# Redesigning a nanobody against a WYL domain-containing protein

The target was a WYL domain-containing protein from unclassified Candidatus Bipolaricaulota.

Target sequence: MYQEIREPIDALVIYRRGAPHPLLRSFRWKQHRYDVTETNLVHPKRVGETVILCYAVSCGSDHFDIRFDTSRNQWRLEALDTSR

Starting nanobody, numbered sequentially along the chain: QVQLQESGGGLVQPGGSLRLSCIASGRTDSLDYTGWFRQVPGKERTFVSGIGLDDGSTYYVNSVKGRFTISRDRAKNTVYLQMNSLKPEDTAVYYCAAKDSRGIRPYWGQGTQVTVSS

Predicted starting complex, target first:
Amino acid sequence: MYQEIREPIDALVIYRRGAPHPLLRSFRWKQHRYDVTETNLVHPKRVGETVILCYAVSCGSDHFDIRFDTSRNQWRLEALDTSR
Amino acid sequence: QVQLQESGGGLVQPGGSLRLSCIASGRTDSLDYTGWFRQVPGKERTFVSGIGLDDGSTYYVNSVKGRFTISRDRAKNTVYLQMNSLKPEDTAVYYCAAKDSRGIRPYWGQGTQVTVSS
């Protein structure tokens, strides 16, 4: 089931030397930690004068649209979809 | 849904050129992004270039800037990657990816091999 959320989240990320974007390891939403099991796609998107990094990730069978605002250093959960 | 078909890969000498094509079919009218990724055996897929389908904005990884150009033909639902000045390090399987405006589950093509060798 698809749900738009649009909320800030806490994120655990790894910055690797030379990588084009941060690696999202896990995030916390509604007091629950979600461990990323697969990063399916990361792509930039220009919004105004900032670049947002759009992460399509899986946590088990659930799918998440996570956004990283590169200007504000903010992580947000944009939407989720259960695997059904 | 959406199917993506890559073409245009092949064997080319260093300094040569290739043009990759990614043709989208199915319910393509909600797609808002198409990008090219590449993969060397034993490593993860990495971003090469992308284009926002709503605003035409283009994106490149630093190692290909000035050598690769992404473009689109809306009438044919096709995104191109013109690859000039090819180097051996560009050798990889190149994959096309697209996503719709909801951004949850991307679509991927089957990949096309690019080999740059003397």

All structures and binding effects described here were predicted by computation, and none was measured.

## Round 1: I104->M

I104->M left predicted binding essentially unchanged. In the binder's CDR3, I104 lay against target Y2, H63, F64, D65, A79 and L80. Methionine kept all of these and reached target D81, but the extra reach brought no evident benefit, and isoleucine stayed.

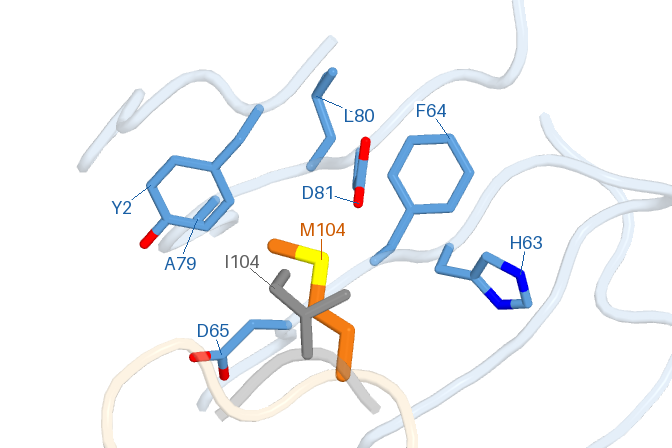
I104->M with target Y2, H63, F64, D65, A79, L80 and D81, showing the old side chain in gray, the new in orange and the target in blue. In every panel, a dashed line is a polar contact in that particular model; the discussion ignores those that don't recur across predictions.

## Round 2: D55->W

With D55->W, predicted binding was weaker. Neither side chain at this CDR2 position made lasting contact with the target, so the contacts did not explain the loss. The swap was dropped.

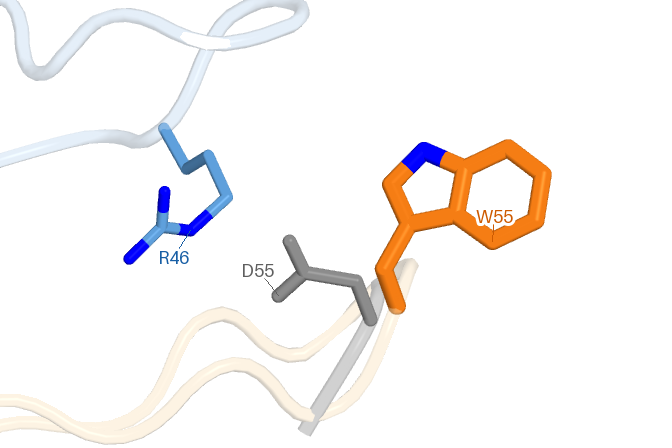
D55->W with target R46.

## Round 3: Y33->V

The modelled interface deteriorated with Y33->V. The CDR1 tyrosine had rested on target H43; valine touched both H43 and L41, but the nanobody shifted. Binder F37 and N62 picked up target N40 and G18, while binder F47 left target P44, binder P106 left target L41, and binder Y59 lost its hydrogen bond to the target R46 backbone. The ring may have helped set the docking position, and it stayed.

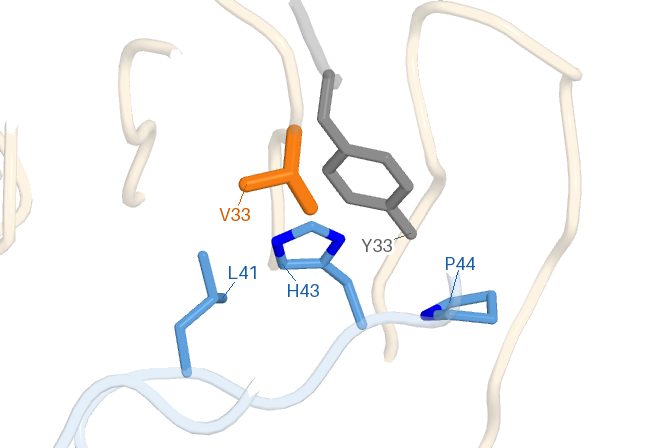
Y33->V with target L41, H43 and P44.

## Round 4: G103->Y + P106->L

G103->Y + P106->L was predicted to bind worse and was discarded. In CDR3, G103 had grazed target A56 and D65, whereas tyrosine only brushed target Y2. Leucine kept the proline's contacts with target N40 and L41 and added A56. Replacing either glycine or proline can alter a loop's shape, so either swap could have been responsible.

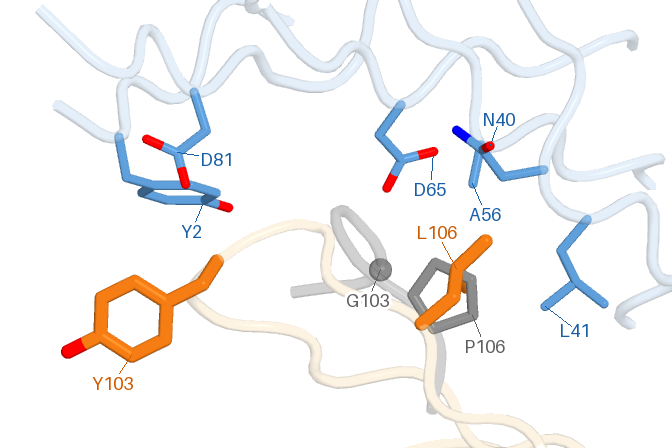
G103->Y + P106->L with target Y2, N40, L41, A56, D65 and D81.

## Round 5: I104->L

I104->L was predicted to be harmless but no help. Leucine held on to target Y2, H63, D65 and L80, gave up F64 and A79, and gained D81. As with methionine, this patch seemed to accept a differently shaped nonpolar side chain. The parent sequence was unchanged.

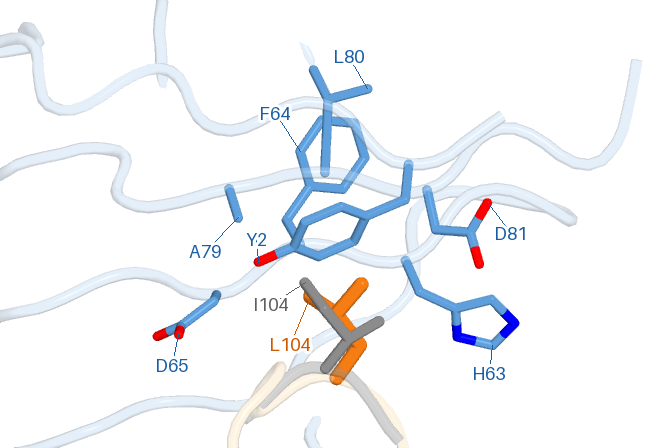
I104->L with target Y2, H63, F64, D65, A79, L80 and D81.

## Round 6: Y33->L + P106->N

Predicted binding was much weaker for Y33->L + P106->N, which was rejected. The pair removed the ring on target H43 and put a polar amide where proline had met target N40 and L41. The variant could not be placed reliably on the target, leaving no new contacts to interpret.

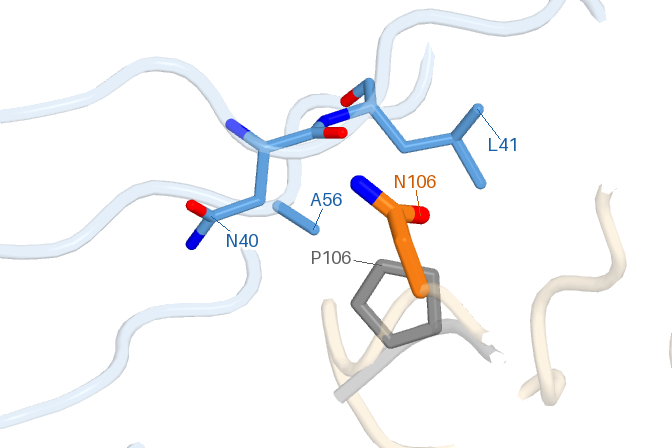
P106->N with target N40, L41 and A56, the variant overlaid on the earlier design's pose.

## Round 7: Y33->F

Y33->F was expected to be a stronger binder and became the parent sequence. Phenylalanine lay on target H43 as tyrosine had, and binder K99 in CDR3 gained a hydrogen bond to that histidine. Set beside the valine result, this suggested that the ring was the useful part, and that losing the hydroxyl let the neighbouring residues settle more favorably.

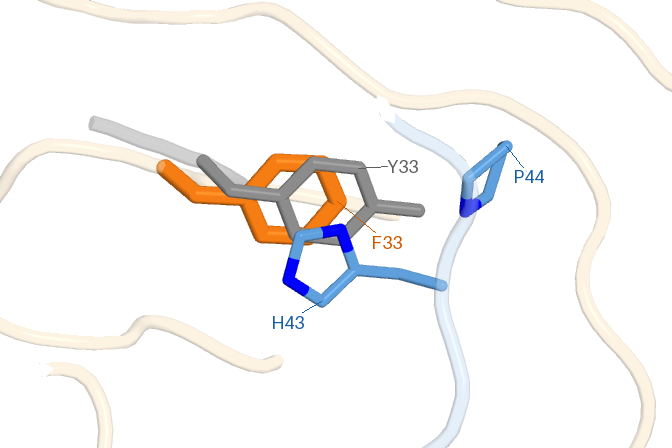
Y33->F with target H43 and P44.

## Round 8: F33->M + K99->N

The modelled interface deteriorated sharply with F33->M + K99->N, and neither swap was kept. Methionine still touched target H43. Asparagine retained the lysine's contact with target L41 and its hydrogen bond to H43, but no longer packed against the histidine. Removing a positive charge near target R67 and gaining a salt bridge from binder D32 to target K45 did not compensate. Poorer packing around H43, from either swap, was a plausible cause.

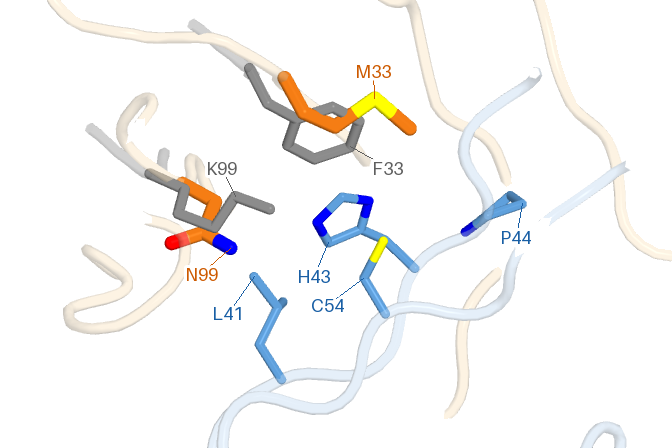
F33->M + K99->N with target L41, H43, P44 and C54.

## Round 9: F33->L + T58->A

F33->L + T58->A was predicted to bind far worse, so the parent sequence stood. F33 had covered target H43, while T58 in CDR2 only skimmed target R46. No dependable docking emerged for the variant. Leucine at 33 was shared with round 6, which made it the likelier culprit, although it was never tested alone.

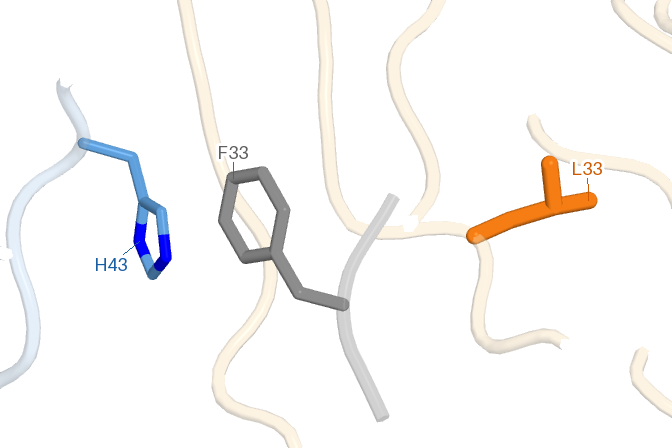
F33->L with target H43, the variant overlaid on the earlier design's pose.

## Round 10: Y59->H

Y59->H weakened predicted binding. This CDR2 tyrosine stretched along target P44, K45 and R46 and hydrogen-bonded to the R46 backbone. Histidine still met P44 and R46 but lost both K45 and the hydrogen bond, probably because it was too short. Tyrosine was retained.

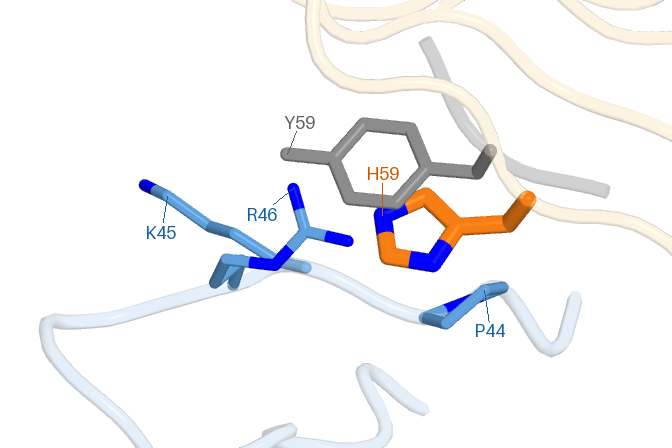
Y59->H with target P44, K45 and R46.

## Round 11: F33->S + T58->D

F33->S + T58->D was expected to be a much weaker binder and was set aside. Serine touched target H43 and hydrogen-bonded to it, but aspartate lost the threonine's light contact with target R46. Binder Y59 came away from target K45 and R46, backbone hydrogen bond included, while binder S57 and V61 found target R46 and P20. The swaps could not be separated, but once more a design without a ring at 33 had fared poorly.

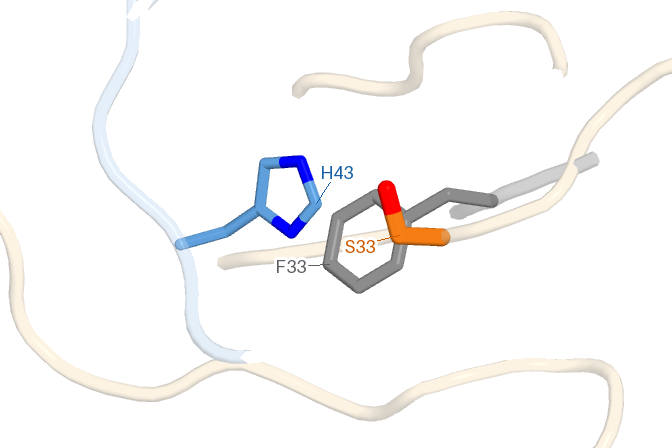
F33->S with target H43.

## Round 12: R102->N + R105->Y

Predicted binding fell steeply with R102->N + R105->Y, and both CDR3 arginines stayed. R102 had leaned on target Y2, whereas asparagine found no steady partner. R105 had packed against and hydrogen-bonded to target H63 and formed a salt bridge with target D81; tyrosine instead met target P44 as the nanobody shifted. Binder K99 lost target L41 and its hydrogen bond to H43, and framework W108 lost its hydrogen bond to the target N40 backbone. One or both arginines apparently helped anchor the loop.

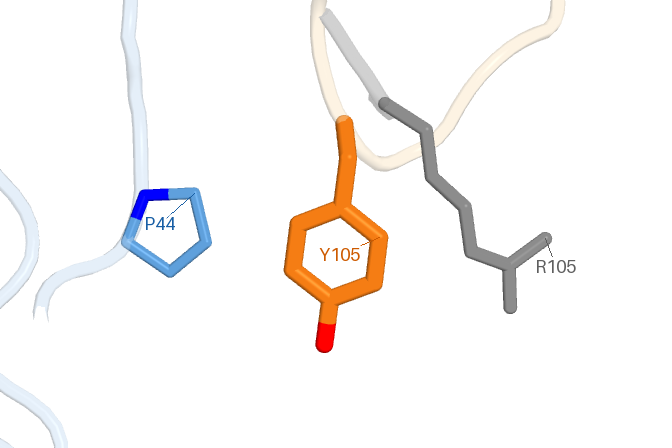
R105->Y with target P44, the old binder overlaid on the new pose.

## Round 13: K99->W

K99->W was predicted to be very harmful and was not kept. Lysine had fitted against target L41 and H43, despite the like charge of target R67 nearby. With tryptophan the binding position became uncertain. The rigid indole may have been too bulky for this spot, though there were no trustworthy contacts to confirm that.

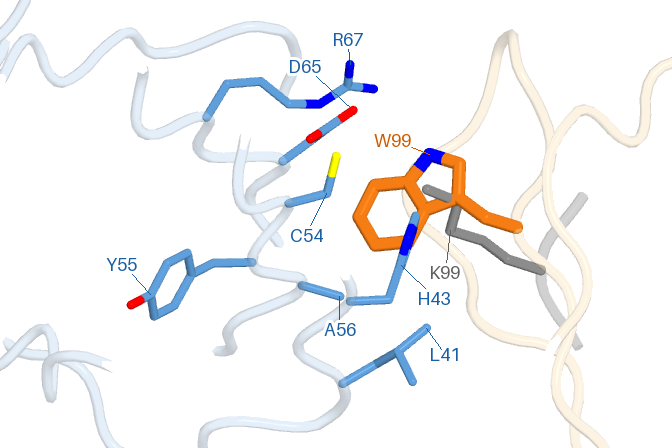
K99->W with target L41, H43, C54, Y55, A56, D65 and R67.

## Round 14: K99->S + I104->V

The modelled interface improved with K99->S + I104->V, which became the parent sequence. Serine only grazed target L41 and H43 and gave up the lysine's hydrogen bond, but it removed the positive charge near target R67. Valine sat on target H63, F64, D65, A79 and L80, gaining F64 and releasing Y2 and D81 relative to the parent's isoleucine.

Less crowding, less repulsion or a neater fit at 104 could each have contributed, and neither swap was tested alone. Removing the charge was no guarantee, since the asparagine design in round 8 had also lacked it.

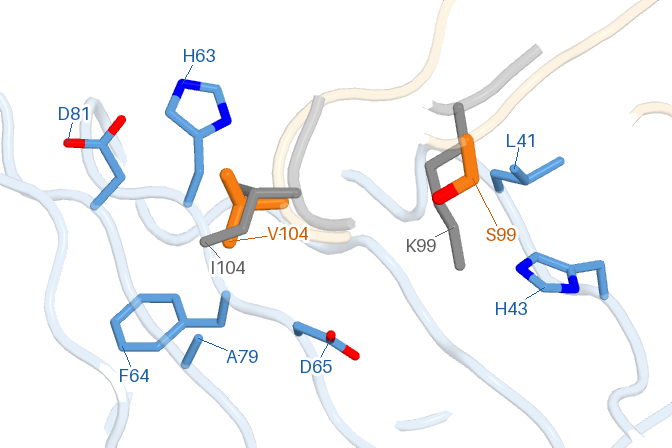
K99->S + I104->V with target L41, H43, H63, F64, D65, A79 and D81.

## Round 15: D54->H

D54->H made no appreciable difference to predicted binding. Neither residue at this CDR2 position engaged the target steadily, consistent with a site outside the interface. Aspartate stayed.

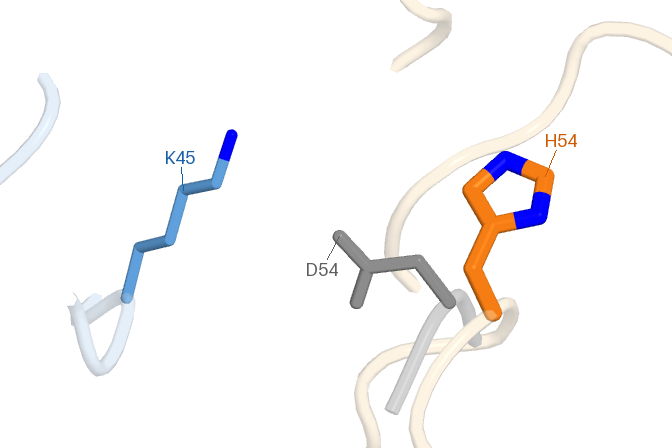
D54->H with target K45.

## Round 16: R102->L + R105->Q

R102->L + R105->Q was predicted to bind much worse and was dropped. Leucine scarcely reached target Y2, where the arginine had rested. Glutamine preserved the packing and hydrogen bond with target H63 but could not form the salt bridge to target D81. Holding H63 was therefore not enough, which pointed to the salt bridge, the Y2 contact or both.

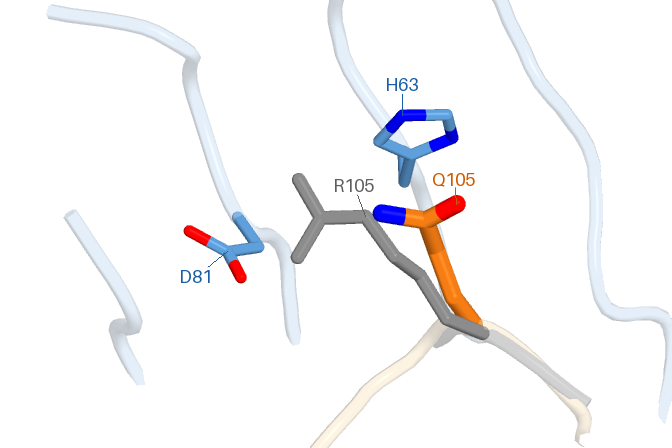
R105->Q with target H63 and D81.

## Round 17: P106->A

Predicted binding stayed about level with P106->A. Alanine kept target N40 and L41 but lost A56, while binder S99 gained a hydrogen bond to target H43. The proline ring thus seemed dispensable, but with no gain the swap was not adopted.

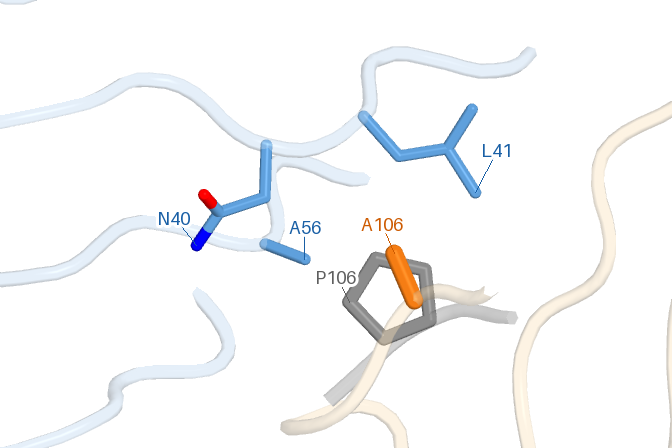
P106->A with target N40, L41 and A56.

## The resulting design

The best design came from round 14 and carried Y33->F + K99->S + I104->V. It was predicted to bind far better than the starting nanobody, with a confidently modelled interface.

Final sequence: QVQLQESGGGLVQPGGSLRLSCIASGRTDSLDFTGWFRQVPGKERTFVSGIGLDDGSTYYVNSVKGRFTISRDRAKNTVYLQMNSLKPEDTAVYYCAASDSRGVRPYWGQGTQVTVSS

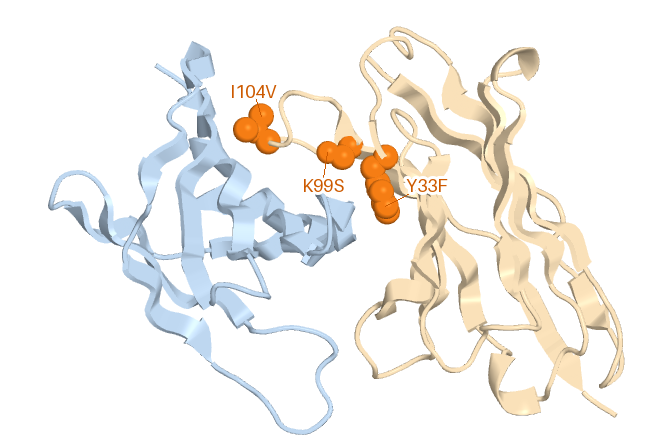
The whole final complex, with the target in pale blue, the binder in pale orange and the side chains that differ from the start as orange spheres.

## What this target wants from a binder

Along the target strand from N40 to R46, the predictions favored aromatic side chains: phenylalanine at binder 33 against target H43, and tyrosine at binder 59, long enough to span target P44 to R46 and hydrogen-bond to the backbone. Framework F37 and W108 covered target L41, and F47 covered target P44, although these were never varied. Proline or alanine served at binder 106, against target N40 and L41.

On the neighbouring target patch of H63, F64, D65, A79 and L80, the predictions favored a nonpolar side chain at binder 104, with some freedom of shape. The best design paired valine there with a small, neutral serine at 99. They also favored keeping both binder arginines, R102 on target Y2 and R105 on target H63 and D81.

The changes to avoid, by these predictions, were losing the ring at binder 33, shortening Y59 to histidine, putting tryptophan at 55 or 99, and replacing the two arginines together.